# Designing a minibinder against 3-dehydroquinate dehydratase 2

Target, 3-dehydroquinate dehydratase 2: MKPLILVLNGPNLNMLGTREPAQYGHETLADLAQGCADTAHAHGLEIEFRQTNHEGELIDWIHAARGRCAGIVINPGAWTHTSVAIRDALVASELPVIEVHLSNVHKREPFRHLSFVSSIAVGVICGLGSHGYRMALSHFAELLQERAA

Starting binder, 90 residues: GKTMEEIYKKKDEEKYVMLFNPDGSIRPRYVTAEELEEYPKDALGYVVQDEESGKYYLFSKNHNLLEIFDTYDEAFQEFLKDPDYPYRNQ

Folding the sequences together gives this model.
Amino acid sequence: MKPLILVLNGPNLNMLGTREPAQYGHETLADLAQGCADTAHAHGLEIEFRQTNHEGELIDWIHAARGRCAGIVINPGAWTHTSVAIRDALVASELPVIEVHLSNVHKREPFRHLSFVSSIAVGVICGLGSHGYRMALSHFAELLQERAA
Amino acid sequence: GKTMEEIYKKKDEEKYVMLFNPDGSIRPRYVTAEELEEYPKDALGYVVQDEESGKYYLFSKNHNLLEIFDTYDEAFQEFLKDPDYPYRNQ
């Protein structure tokens, strides 16, 4: 069976491609999902793709990944900078986590420079648009191949 | 409207499919028509593109045509707005 990677998207990412195209381009969340699926397919992975504007729902999904998924790619959106609860859920999942951001959060407002997720993540990819998600999936393929060897 | 079998040119050709599940998840993946005929036992439905028309066909888990969209994003947004979208609960 192919390993399943959970790809999680936090608040407002449902609006991708329909608002602020000068900042984020025209790529939609559905386009992002397809790019992730293409990369996963090329590497022998499957993905589960979710987005929510409800913090508790994201936490419940992280809990449900335990023992079911092989890893988590997460763009927590604004909750990157505010949510110890999401951090704690990710720790409790016992899964490897790669944190991604479409924008370079370090070039934005000072309140975006702190991440509650980064210290428990395998790595952080920011500022590379949707390619950051695809890079994260490629890295999981490498990690999981090393475990199987 | 076309059937799922008419959208595939070969039964062993993989096509991109967006599976919609009752738990609110989306499983975007590449599947063959053969895999899709046995799939999805626990999904609400799935969307696949008809290459001839460029349209996106939403089928039930029993492979009945439910709706045709102009883009994947339209189908994706309907699911995000209402995970209990009536077509998903048949």

The site centres on a target helix, from Leu29 to His41, and a neighbouring strand, from Glu46 to Gln51. The starting binder lays its second strand along the target strand and across to one end of the helix. Its first strand meets the middle of that helix, and its third helix covers the end near target Leu29.

All structures and effects described here are computational predictions, and none has been confirmed by experiment. Each variant is made from, and compared with, the best design so far, and all mutations are in the binder.

## The strand pairing and the binder's third helix

I26S/F76L is predicted to impair binding severely. In the starting design, binder Ile26 makes a backbone hydrogen bond with target Phe49, while binder Phe76 rests against target Leu29, Ala30 and Phe49. The variant cannot be placed reliably on the target. Both mutations trim hydrophobic side chains, and this pair alone cannot separate their effects.

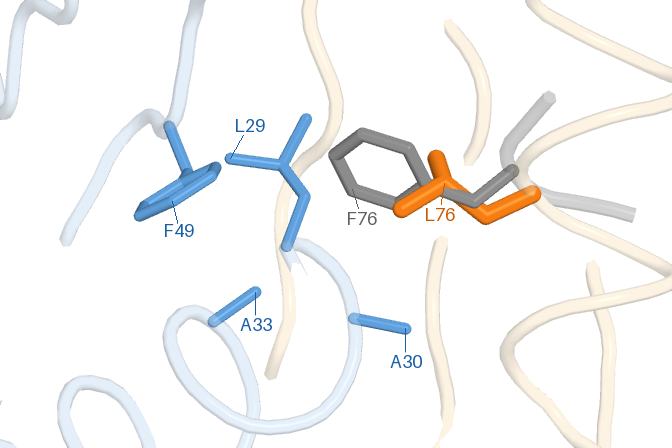
F76L beside target Leu29, Ala30, Ala33 and Phe49, with the old side chain gray, the new one orange and target residues blue. These views use one predicted model apiece and draw its polar contacts as dashes; the text counts only contacts that most of the models share.

I26S/L80I also greatly impairs predicted binding. Binder Leu80, in the third helix, only grazes target Asn14, Leu29 and Gln51, and the variant's contacts are uncertain. Suspicion falls on the shared I26S: serine can still make a backbone hydrogen bond, but favors a strand less than the β-branched isoleucine does.

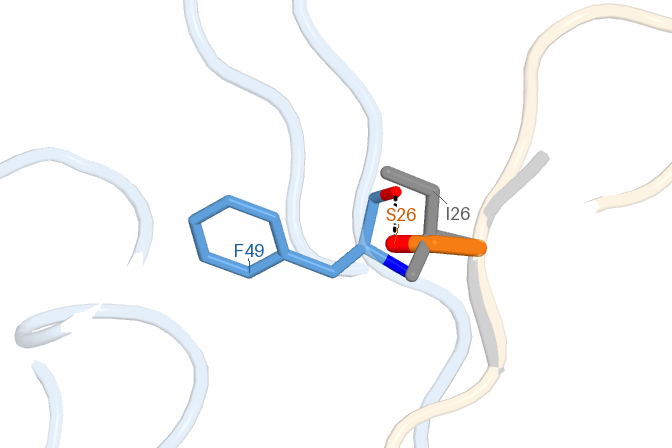
I26S next to target Phe49.

P28D/L80F is predicted to impair binding sharply. Binder Pro28 nestles between the target's helix and strand, against Ala37, Ile47 and Phe49. No dependable complex emerges. Burying a carboxylate in that nonpolar patch is probably costly, although the larger ring at binder position 80 may contribute.

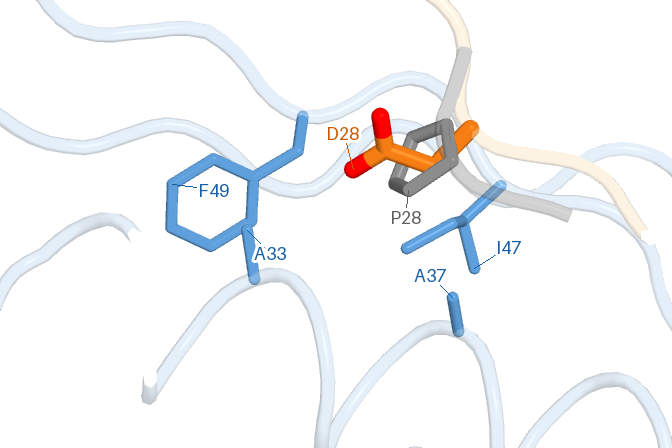
P28D among target Ala33, Ala37, Ile47 and Phe49.

## Along the target helix

With E14D/Q77E, predicted binding is heavily impaired. Binder Glu14, in a loop, hydrogen bonds to target His41, which the shorter aspartate hardly reaches. Binder Gln77 hydrogen bonds to the backbone of target Asn14, whereas glutamate, lacking the amide donor, holds no lasting contact. Binder Pro28 also leaves target Phe49, and binder Asp73 gains a hydrogen bond to target Thr28 but approaches the like-charged target Asp31. Either mutation could be responsible.

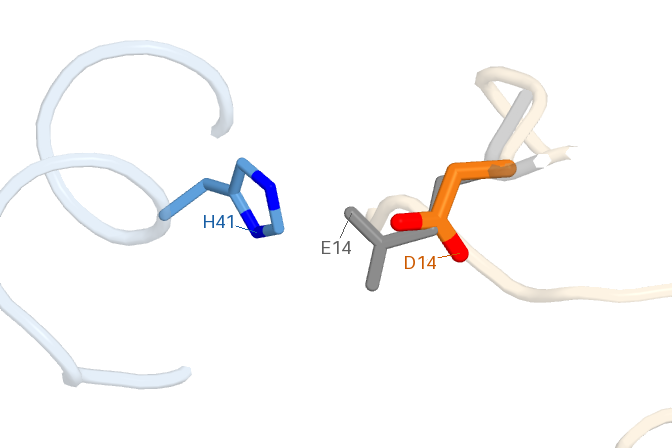
E14D beside target His41.

Y16V/R27H is predicted to impair binding by a wide margin. Binder Tyr16, in the first strand, lies against target Gln34 and Ala37. Binder Arg27 touches target Leu4 and forms a salt bridge with target Glu48, though near the like-charged target Arg68. The variant has no clear placement, perhaps because valine lacks tyrosine's reach and mostly neutral histidine is a poor salt-bridge partner.

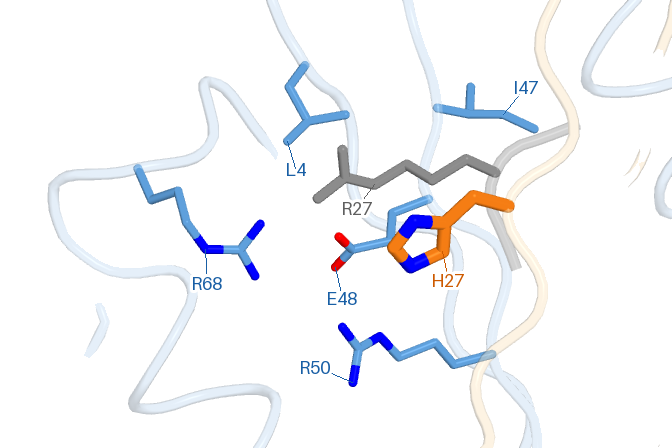
R27H with target Leu4, Ile47, Glu48, Arg50 and Arg68.

Y30L alone severely impairs predicted binding. Binder Tyr30, in the second strand, leans on target Asp38 and His41 and hydrogen bonds to the aspartate. Leucine offers neither a flat ring nor a donor, which may be why no convincing complex forms.

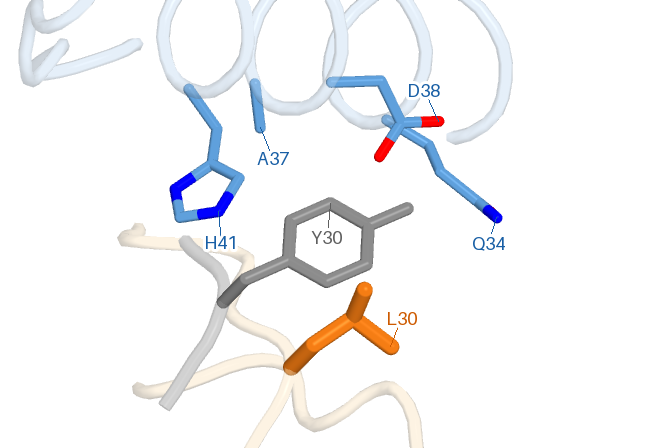
Y30L facing target Gln34, Ala37, Asp38 and His41.

Y30R/F76I is likewise predicted to impair binding greatly. Arginine could in principle pair with target Asp38, yet the variant finds no settled position. It gives up aromatic packing at both ends of the target helix, so the cause is ambiguous.

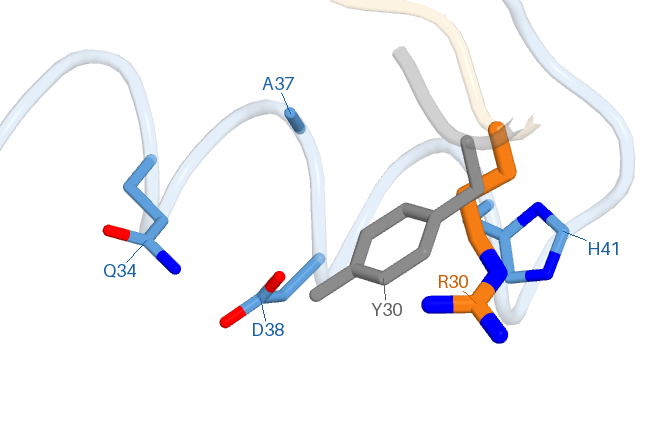
Y30R, laid onto the earlier design's pose, near target Gln34, Ala37, Asp38 and His41.

E14R/Y30F brings another large impairment in predicted binding. Phenylalanine keeps the ring but lacks the hydroxyl that can bond to target Asp38, while arginine reverses the charge beside target His41. With no trustworthy bound structure, a need for the donor is plausible but not isolated.

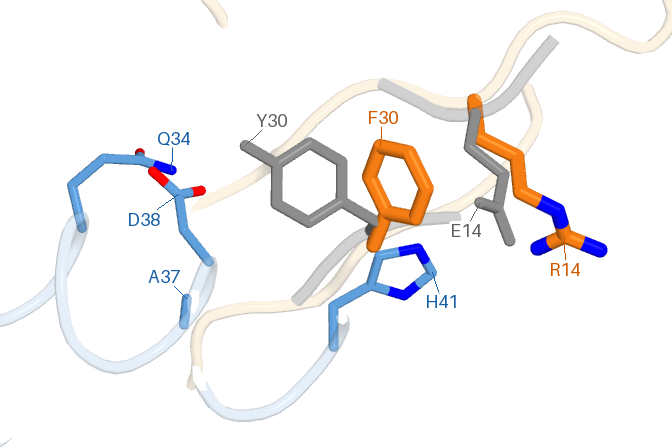
E14R/Y30F with target Gln34, Ala37, Asp38 and His41.

Y30E is predicted to impair binding drastically. The new contacts are unresolved, but glutamate removes the ring and would bring a negative charge to target Asp38, likely replacing a hydrogen bond with repulsion.

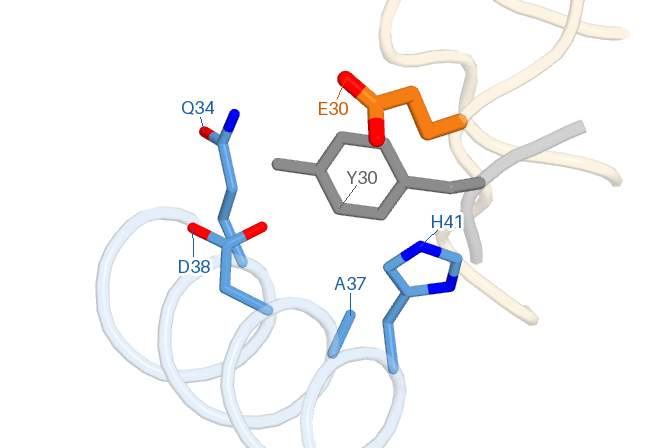
Y30E opposite target Gln34, Ala37, Asp38 and His41.

## The nonpolar surface from target Leu29 to Ala37

Y72F/F76W is predicted to impair binding, so the starting design remains the best so far. Binder position 72 skims target Ala30 and Gln34 with either ring, and tryptophan keeps the target partners of binder Phe76. The differences lie along the target strand. Binder Ile26 gains packing on target Phe49, but binder Asp23 loses its backbone hydrogen bond to target Arg50, and target Glu48 loses its packing with binder Ser25 and salt bridge with binder Arg27. The bulkier indole may shift the strand pairing.

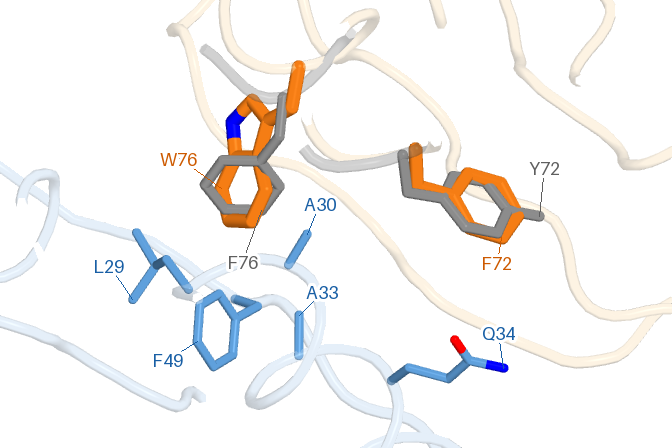
Y72F/F76W with target Leu29, Ala30, Ala33, Gln34 and Phe49.

F76L alone is predicted to improve binding and is carried forward. Leucine stays against target Leu29 and Ala30 but relinquishes target Phe49, which binder Ile26 now packs against. Binder Asp73 gains packing on target Ala30 and a hydrogen bond to its backbone, suggesting that the third helix seats more snugly. This also points to I26S as the liability in I26S/F76L.

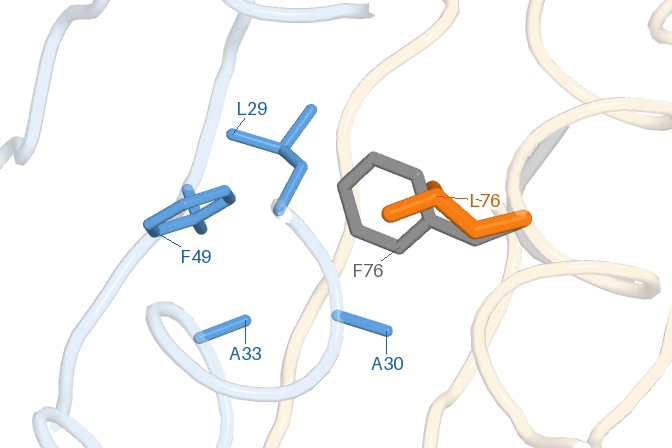
F76L against target Leu29, Ala30, Ala33 and Phe49.

Y16E, made on this new background, strongly impairs predicted binding. The binder's tyrosine covers target Gln34 and Ala37, and without it the binding mode is undefined. A charged, flexible glutamate is presumably a poor cover for the alanine's methyl group.

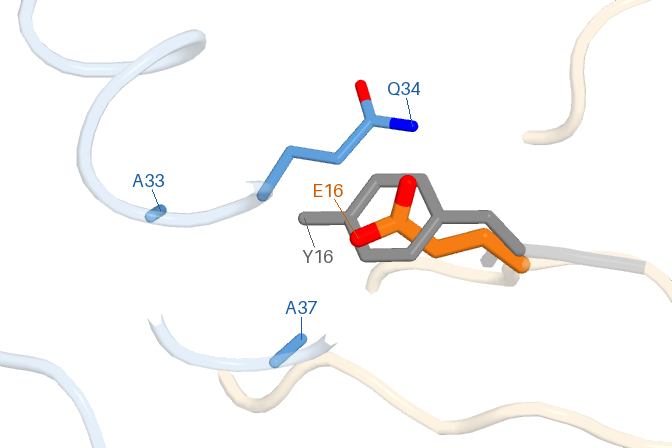
Y16E, laid onto the earlier design's pose, by target Ala33, Gln34 and Ala37.

E14D/P28G is predicted to impair binding severely. No reliable placement results. Glycine would vacate the space against target Ala37, Ile47 and Phe49 and loosen the binder's backbone, while aspartate shortens the reach to target His41. Both may matter.

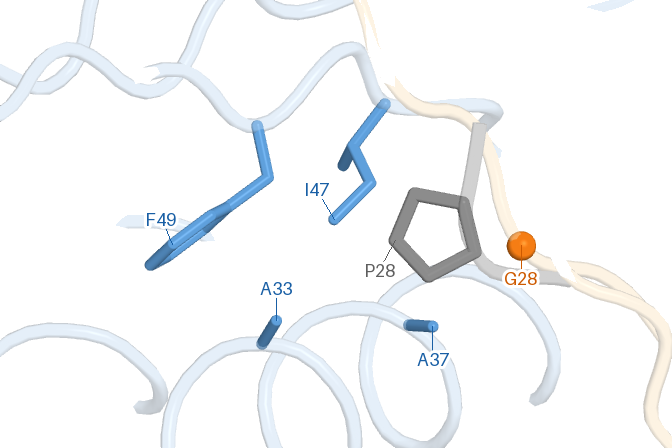
P28G among target Ala33, Ala37, Ile47 and Phe49.

L76Y leaves predicted binding about unchanged, and leucine stays. Tyrosine regains target Phe49, while binder Met18 and Pro28 pick up target Ala30 and Ala33, respectively. However, binder Asp73 loses its hold on target Ala30. The changes appear to cancel, so small size alone does not explain leucine's advantage over phenylalanine.

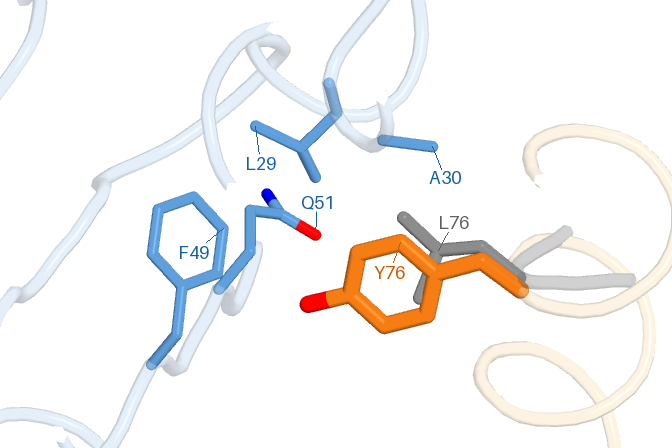
L76Y beside target Leu29, Ala30, Phe49 and Gln51.

## Around target Asp38 and His41

E14M is predicted to be roughly neutral for binding and is not kept. Methionine packs against target His41 where glutamate makes a hydrogen bond, suggesting that either kind of contact serves in this binder loop.

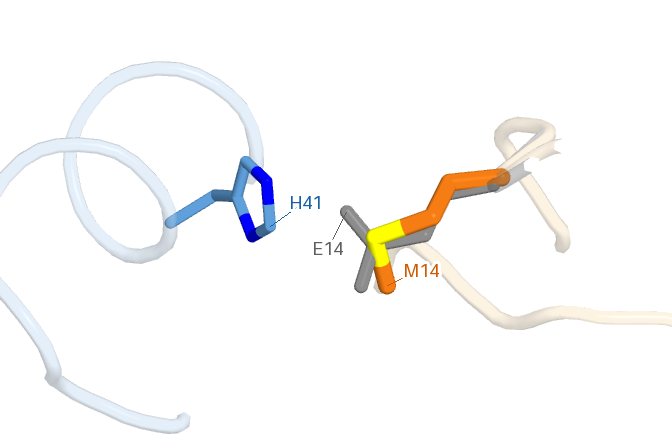
E14M next to target His41.

R29A/Y30W is predicted to improve binding, and both mutations join F76L in the best design so far. Tryptophan, a ring with a donor like tyrosine, preserves the hydrogen bond to target Asp38 and the packing on target Asp38 and His41. Alanine surrenders binder Arg29's salt bridge with target Glu46 and merely brushes target Ala37. Binder Arg27 leaves target Leu4 and Glu48 and pairs with Glu46 instead. Binder Tyr16 gains a hydrogen bond to the backbone of target Gln34, and binder Pro28 reaches target Ala33. A closer fit along the helix may explain the gain, which cannot be assigned to either mutation alone.

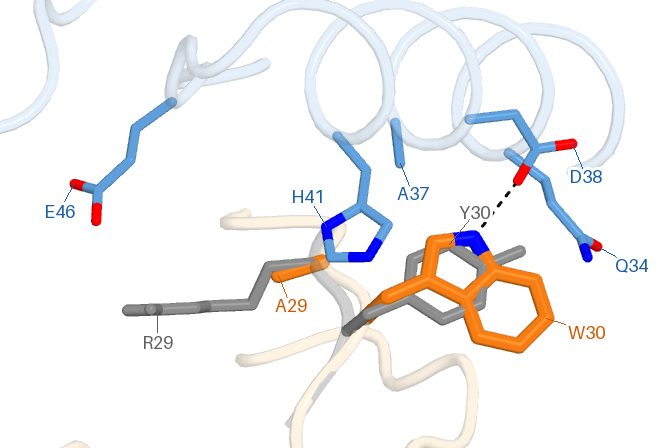
R29A/Y30W with target Gln34, Ala37, Asp38, His41 and Glu46.

For E14K/L80V, predicted binding is greatly impaired. Lysine cannot accept a hydrogen bond from target His41, and valine favors the binder's third helix less than leucine does. The complex is too uncertain to distinguish these explanations.

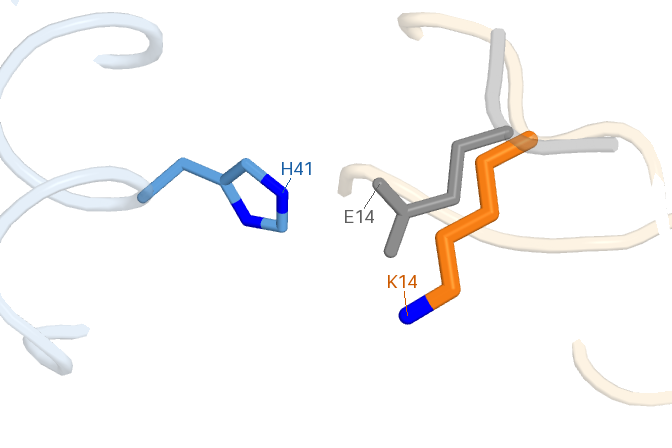
E14K, laid onto the earlier design's pose, beside target His41.

## Around target Phe49 and Gln34

I26E/Y72F is predicted to impair binding sharply. Binder Ile26 now both hydrogen bonds to target Phe49 and packs against it, whereas binder Tyr72 is peripheral. The variant lacks a credible bound arrangement. A charge beside the phenyl ring is the likelier cause, though Y72F is not tested alone.

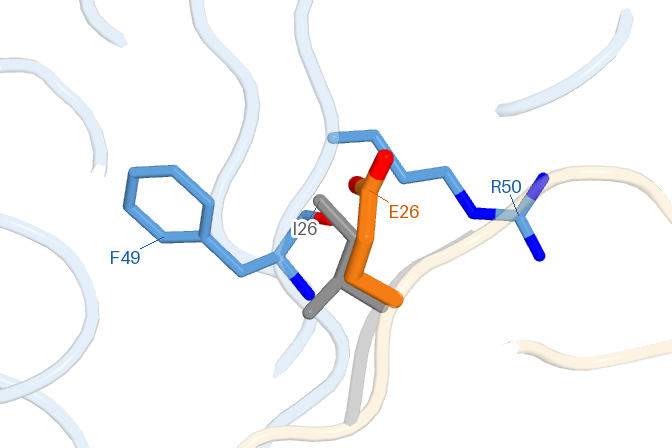
I26E with target Phe49 and Arg50.

Y16L severely impairs predicted binding. Binder Tyr16 covers target Gln34 and Ala37 and hydrogen bonds to the former's backbone. Leucine's side chain cannot make that bond, and no firm placement emerges, suggesting that hydrophobicity alone is insufficient here.

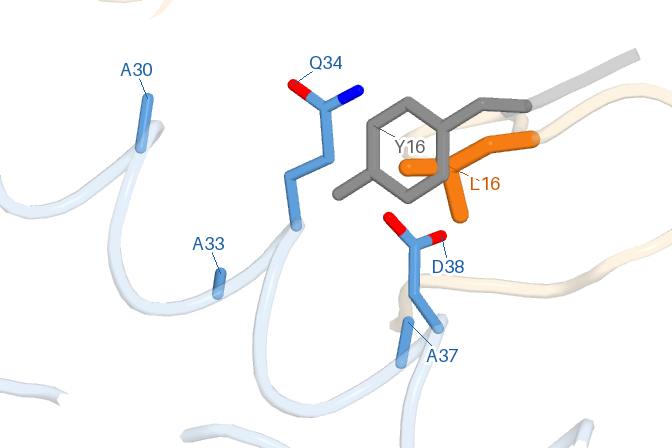
Y16L facing target Ala30, Ala33, Gln34, Ala37 and Asp38.

## The whole interface

The best design overall is R29A/Y30W/F76L, which is predicted to bind far better than the start, with a confidently modelled interface.

Final binder: GKTMEEIYKKKDEEKYVMLFNPDGSIRPAWVTAEELEEYPKDALGYVVQDEESGKYYLFSKNHNLLEIFDTYDEALQEFLKDPDYPYRNQ

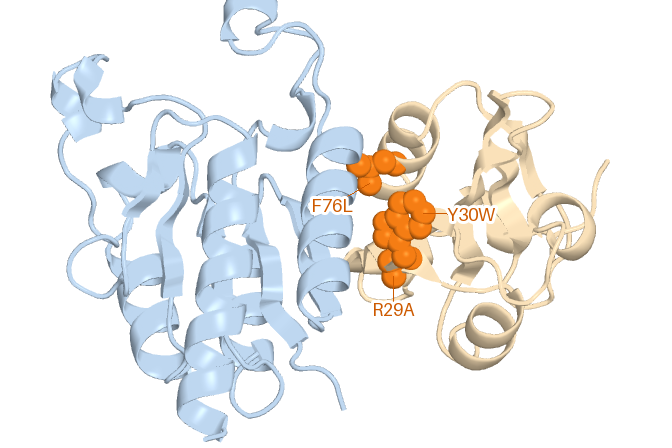
The final complex, with the target pale blue, the binder pale orange and side chains that differ from the start as orange spheres.

Along the target helix, the predictions favor aromatic side chains that can donate a hydrogen bond: tyrosine at binder position 16, over target Gln34 and Ala37, and tryptophan or tyrosine at position 30, against target Asp38 and His41. At binder position 76, leucine or tyrosine suits target Leu29 and Ala30. At position 14, glutamate and methionine serve about equally.

Along the target strand, they favor keeping the binder's nonpolar Ile26 and Pro28 by target Phe49, although that evidence comes from paired mutations. The best design surrounds this core with salt bridges from binder Asp23 and Arg27, and hydrogen bonds from binder Asp73 and Gln77 to the target backbone.

The clearest things to avoid are leucine or glutamate at binder positions 16 and 30. Less directly, the predictions disfavor serine or glutamate at 26, aspartate or glycine at 28, and aspartate or a positive charge at 14.